Mutating a minibinder against an archaeal DUF504 protein

The target is a DUF504 domain-containing protein from Archaea, or possibly one domain of it: MAKKGVIEEIFSKARFADDAKKYTILYRDFKKIKETTLPEFIKESNNFQTIPITRIEIIKKNHRILFEKNRQRSD

The starting binder is an 86-residue minibinder: SPDGFDEPETQRRIEAFAARLVARMLRKNPGASREELRRLIYEAHKVNVDAMYRELGITSPAARRIAAVLFQLGLFYLVFKDRPDQ

The two are predicted to dock like this:
Amino acid sequence: MAKKGVIEEIFSKARFADDAKKYTILYRDFKKIKETTLPEFIKESNNFQTIPITRIEIIKKNHRILFEKNRQRSD
Amino acid sequence: SPDGFDEPETQRRIEAFAARLVARMLRKNPGASREELRRLIYEAHKVNVDAMYRELGITSPAARRIAAVLFQLGLFYLVFKDRPDQ
Repeated sequence: MAKKGVIEEIFSKARFADDAKKYTILYRDFKKIKETTLPEFIKESNNFQTIPITRIEIIKKNHRILFEKNRQRSD
Repeated sequence: SPDGFDEPETQRRIEAFAARLVARMLRKNPGASREELRRLIYEAHKVNVDAMYRELGITSPAARRIAAVLFQLGLFYLVFKDRPDQ
């Protein structure tokens, strides 16, 4: 489906063409949603091993939502 | 950094390795959709990551994990940098 690789596509732009620190990652940790920056997420997850990218619920840049896992297809 | 990943040279070598693969991928798959390109990137990463380690002399497991992430993101960047999201 269209969702596979979308997060990596966003992360690639953040890493190579933008300031990764401006990207906010909201991810599920058991029953809680945690919020961190992209560089911190990579560090905390040990490069996506202990926290896979499938746990990511929302990616934002500043105030704009770039990815939302539970979004209805209304676009 | 003991593994050299703060070095512009190491990142540049990973990007150069990825660039050769991307050029080949795009030539062989004209008109591929975004979804097809994402799948091809995953395949190219899987098939070539060990060769990337060997060519760049990356031996430690910790350095390899970092390099593999940079390689994957580099492939995505190089494929999509000139392709606006539709």

The site centres on a helical stretch of the target, running from Lys4 and the small Gly5, past acidic Glu8 and Glu9, to Ser12, Arg15 and aromatic Phe16. A target loop, Asn46 to Gln49, lies alongside. The binder's second helix brings charged and polar side chains to the acidic end, its third lays mostly hydrophobic ones along the site, and its first reaches target Arg15. All structures and outcomes described here are computed, and none has been measured.

Each step mutates the best design so far, called the baseline, and is compared with it.

1. L73I, in the binder's third helix, comes out behind in the prediction. Binder Leu73 rests against target Glu8 and Ser12, whereas the variant cannot be placed reliably on the target. Isoleucine is the same size but branches closer to the backbone, so shape may matter here. Leucine stays.

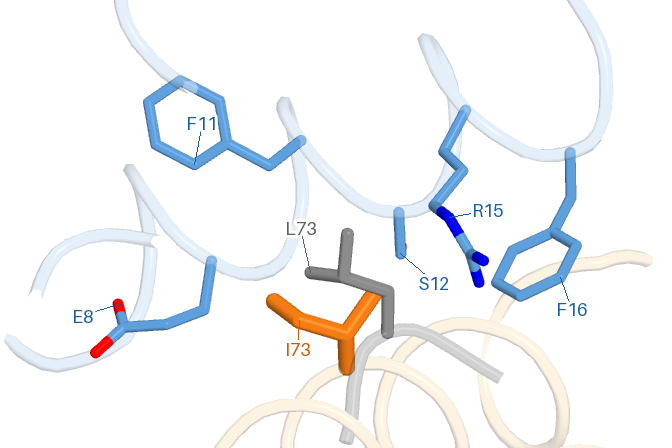
L73I is shown with target Glu8, Phe11, Ser12, Arg15 and Phe16, with the old side chain in gray, the new one in orange and target residues in blue. In every panel, a dashed line is a polar contact in that particular model; the text goes by what most predictions agree on, which may be fewer bonds.

2. With F76Y+F80Y, both in the third helix, predicted binding is much weaker. Binder Phe76 covers target Gly5, Glu8 and Glu9, and binder Phe80 also lies against Glu9. The variant has no dependable bound arrangement. The added hydroxyls may crowd the interface or be costly to bury, though neither mutation can be singled out. Both are dropped.

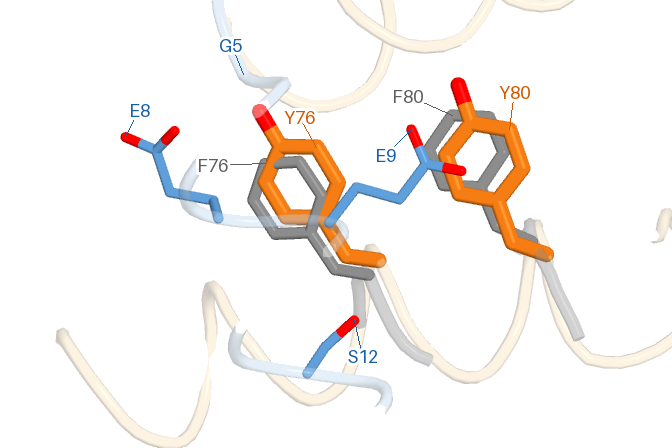
F76Y+F80Y is shown beside target Gly5, Glu8, Glu9 and Ser12.

3. V69W, in the third helix, leaves predicted affinity essentially unchanged. Binder Val69 touches target Phe48, and tryptophan keeps that contact while also reaching target Ile42. There seems to be room for a large ring, but the extra contact brings no clear benefit, so the baseline keeps valine.

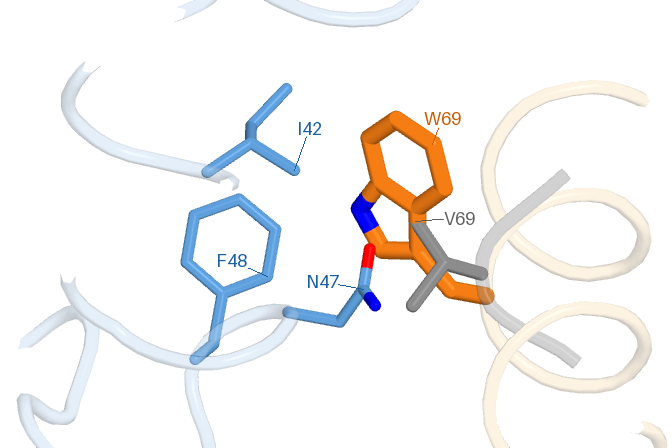
V69W appears with target Ile42, Asn47 and Phe48.

4. The E15W+L73R variant is expected to be a much weaker binder. In the baseline, Glu15 on the first helix only grazes target Phe16, while binder Leu73 sits against target Glu8 and Ser12. The variant's placement is too uncertain to read new contacts. A long, charged arginine may suit the leucine's space poorly, but the bulky tryptophan could also be responsible. Neither is kept.

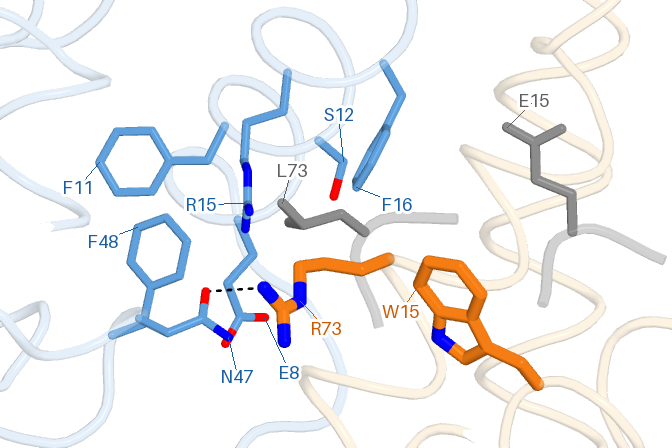
E15W+L73R is drawn with target residues including Glu8, Ser12 and Phe16.

5. R38Y, in the second helix, falls far behind in the prediction. Binder Arg38 forms a salt bridge with target Glu9, lies over Gly5 and hydrogen-bonds to the backbone of Ala2. With tyrosine, no trustworthy complex emerges. A neutral ring cannot replace the charge pairing, which is a likely reason for the loss. Arginine remains.

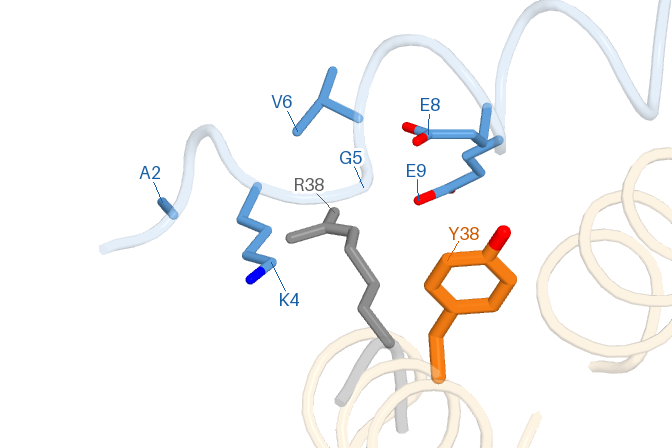
R38Y, overlaid on the earlier design's pose, is shown with target residues including Ala2, Gly5 and Glu9.

6. With I66E, in the third helix, predicted affinity is much higher. Both isoleucine and glutamate only brush target Asn47, although elsewhere binder Leu70 gains contact with target Phe16. The contacts at position 66 do not explain so large a gain. Glutamate may simply suit a position that the target leaves mostly uncovered. I66E enters the baseline.

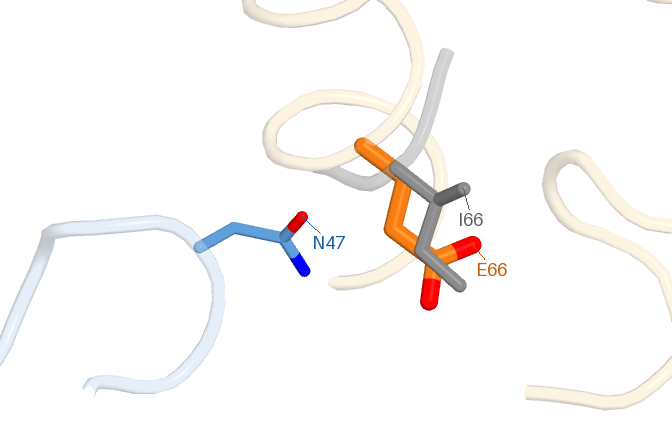
I66E is shown next to target Asn47.

7. E15D+E66P, in the first and third helices, gives weaker predicted binding. Binder Glu15 now rests on target Phe16, which the shorter aspartate scarcely reaches. Binder Pro66, like the glutamate, only skims target Asn47, and binder Tyr42 loses its packing against target Glu8. Either the shorter reach or proline's tendency to disrupt helices could contribute. The baseline stands.

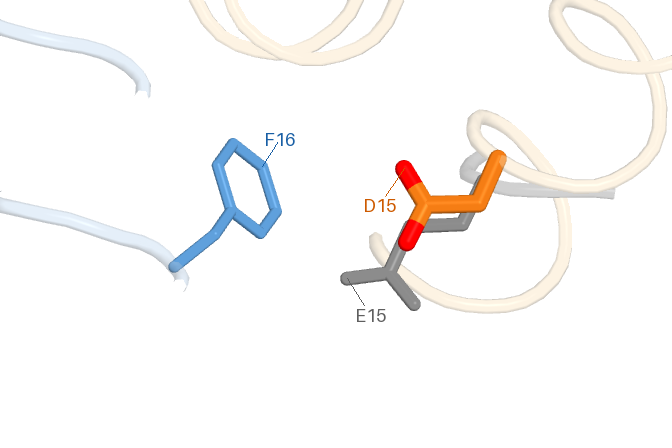
E15D appears beside target Phe16.

8. V69T+G74A, both in the third helix, comes out ahead in the prediction. Binder Thr69 retains valine's contacts with target Asn47 and Phe48 and adds a hydrogen bond to Asn47. Binder Ala74 settles against target Phe16, which glycine hardly reached, and binder Arg65 gains a hydrogen bond to target Asn46. Threonine's hydroxyl plausibly suits the polar loop, while alanine may fill a small gap and steady the helix. Their contributions cannot be separated, and both are carried forward.

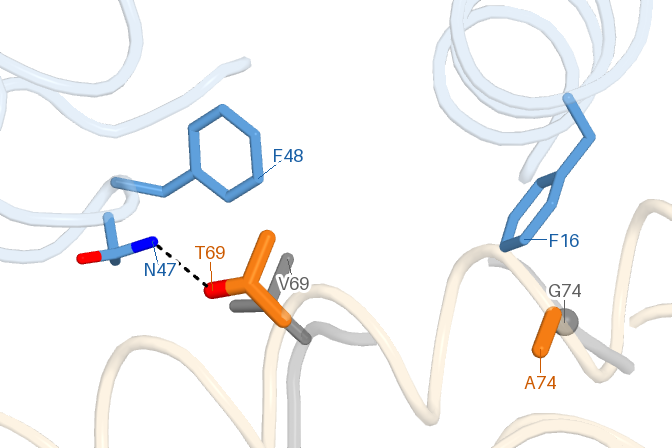
V69T+G74A is drawn with target Phe16, Asn47 and Phe48.

9. For Q11K+Y42R+R65L, one mutation in each helix, predicted binding is stronger. Binder Gln11 hydrogen-bonds to target Arg15; its lysine replacement bonds to that residue's backbone and lies against Arg15 and Phe16, despite the neighbouring positive charges. Binder Arg42 trades tyrosine's packing and hydrogen bonds around target Lys4, Gly5 and Glu8 for a salt bridge with Glu8, though it too sits near a positive charge, on Lys4. Binder Leu65 loses the hydrogen bond to target Asn46 but still covers Asn46, Asn47 and Gln49. Elsewhere, binder Gln72 gains a hydrogen bond to target Glu8, and binder Leu73 takes over from Leu70 against target Phe16. Binder Phe76 loses touch with target Gly5, and binder Asp85 no longer sits near the similarly charged target Glu9. Better charge matching at the acidic patch may help, but no single mutation can be credited. All three join the baseline.

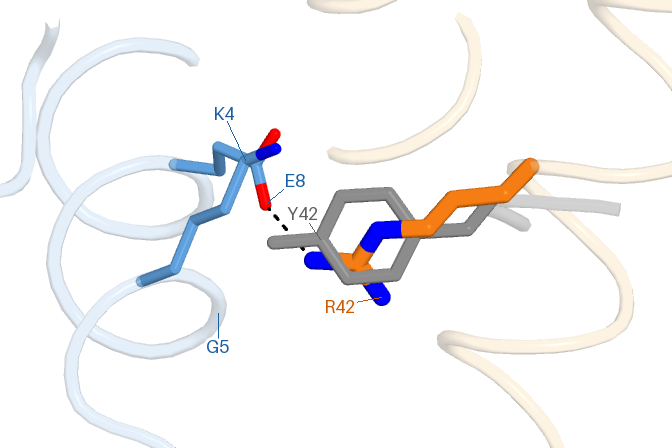
Y42R is shown with target Lys4, Gly5 and Glu8.

10. R38E+E66I, in the second and third helices, lowers predicted affinity sharply. Binder Glu38 loses arginine's salt bridge to target Glu9 and only grazes Gly5, while the restored Ile66 touches target Lys43. The hydrogen bonds from binder Thr69 to target Asn47 and from binder Gln72 to target Glu8 also vanish. An acid facing the acidic patch is probably unfavorable, but this step also undoes the earlier gain at position 66. Both mutations are discarded.

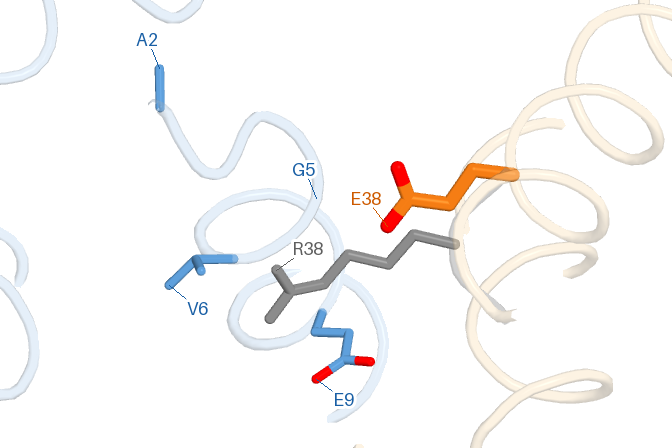
R38E appears with target Ala2, Gly5, Val6 and Glu9.

11. R34T+A74Q+D85E comes out far behind in the prediction. In the baseline, Arg34 on the second helix forms a salt bridge with target Glu9, and Asp85, in a loop, forms one with target Lys13. Binder Ala74 meets target Phe16. The variant finds no convincing position on the target. Removing the arginine's charge or forcing glutamine into alanine's space could explain this, and the longer acid might also contribute. None is retained.

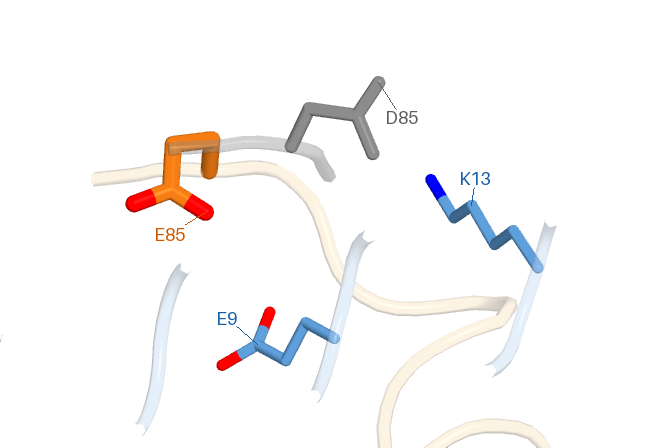
D85E, superimposed on the earlier design's pose, is shown with target Glu9 and Lys13.

12. With E15L+E35R+R38Y, across the first two helices, the design is expected to be a far weaker binder. In the baseline, Glu15 contacts target Phe16, Glu35 hardly reaches target Ala2, and Arg38 pairs with target Glu9. The new contacts cannot be modelled reliably. R38Y alone was very damaging in step 5 and may be enough here, so little can be concluded about its companions. The baseline is unchanged.

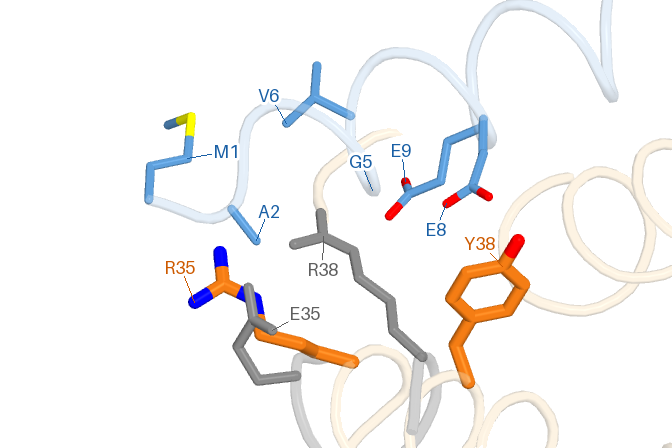
E35R+R38Y, overlaid on the earlier design's pose, is drawn with target residues including Ala2, Gly5 and Glu9.

13. After G4N+F80W, predicted binding is much weaker. Binder position 4, in a loop, makes no lasting target contact with either residue. On the third helix, Trp80 keeps the contact with target Glu9 and adds Lys13, while binder Leu70 regains target Phe16. However, binder Lys11 loses its hydrogen bond to target Arg15 and its packing against Arg15 and Phe16. The larger ring may shift the binder, or replacing glycine may alter the loop ahead of the first helix. Both are left behind.

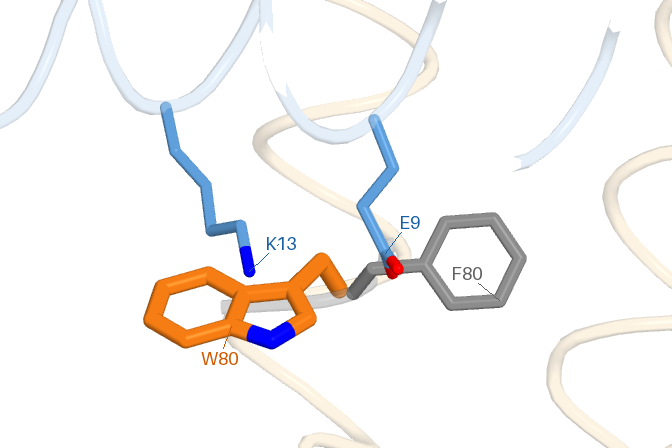
F80W is shown beside target Glu9 and Lys13.

14. L70A, in the third helix, has lower predicted affinity. Binder Leu70 leans on target Arg15, whereas alanine only skims Arg15 and Phe16. Leucine's length probably supplies useful packing, since even a charged arginine offers a nonpolar stretch of side chain. Leu70 is kept.

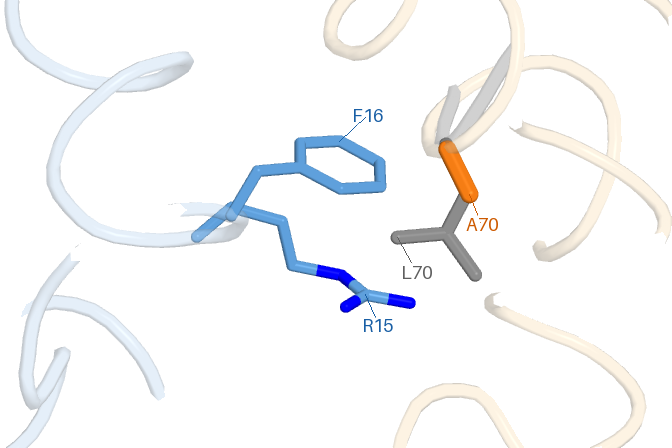
L70A appears with target Arg15 and Phe16.

15. K11H, in the first helix, comes out behind in the prediction. Histidine hydrogen-bonds to target Arg15 but lacks lysine's backbone bond and its packing against Arg15 and Phe16. Binder Leu70 replaces Leu73 against target Phe16, and binder Asp85 loses its salt bridge with target Lys13. A long, flexible chain seems to fit here better than a compact ring, and lysine stays.

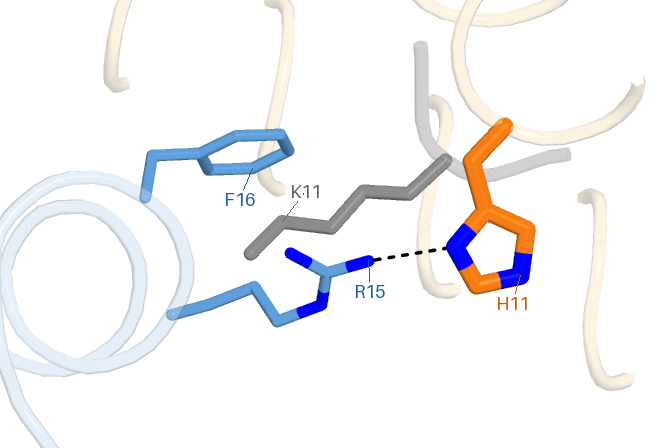
K11H is drawn with target Arg15 and Phe16.

16. For R42H+T69L+L73I, in the second and third helices, predicted affinity is far lower. In the baseline, Arg42 pairs with target Glu8, Thr69 hydrogen-bonds to target Asn47, and Leu73 nestles among target Phe11, Ser12 and Phe16. The variant's bound position is unresolved. Histidine is mostly neutral, leucine has no hydroxyl, and L73I was unfavorable alone, so each could contribute. None is adopted.

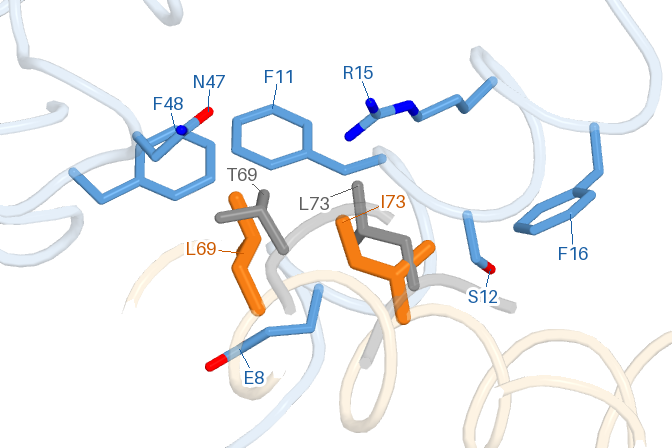
T69L+L73I is shown with target residues including Phe11, Ser12, Phe16, Asn47 and Phe48.

The best design is the baseline set in step 9. It carries Q11K+Y42R+R65L+I66E+V69T+G74A, has a confidently modelled interface, and is predicted to bind much more strongly than the starting design.

Its sequence is: SPDGFDEPETKRRIEAFAARLVARMLRKNPGASREELRRLIREAHKVNVDAMYRELGITSPAARLEAATLFQLALFYLVFKDRPDQ

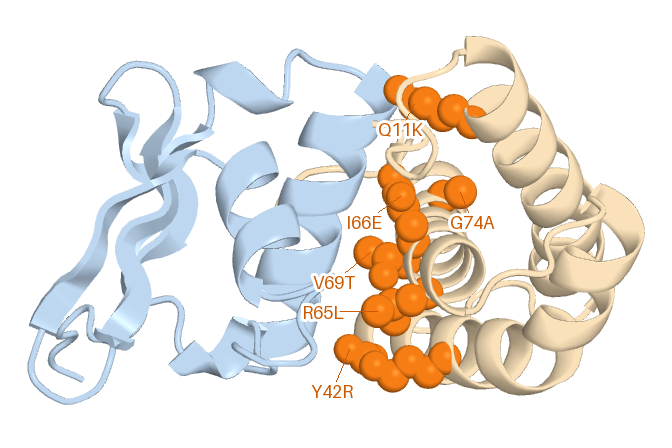
The final complex shows the target in pale blue and the binder in pale orange, with side chains that differ from the start as orange spheres.

For this target, the predictions favor positive charge facing Glu8 and Glu9, supplied by binder Arg34, Arg38 and Arg42, with the most direct evidence for Arg38. Binder Phe76 and Phe80 lie against the same patch, Gln72 hydrogen-bonds to it, and Asp85 pairs with target Lys13. Around target Ser12, Arg15 and Phe16, they favor closely fitted packing from binder Leu70, Leu73, a small Ala74 and the unmutated Tyr77, flanked by the long side chains of Lys11 and Glu15. By the target's loop, the favored design has leucine at binder position 65, a hydrogen-bonding threonine at 69, and glutamate rather than isoleucine at 66, despite little direct contact there.

The predictions argue against removing the positive charge at binder position 38, shortening Leu70, changing the branching of Leu73 or putting histidine at 11. Enlarging Phe76, Phe80 or Ala74 and placing proline in the third helix also look risky, although those mutations appear only in combination with others.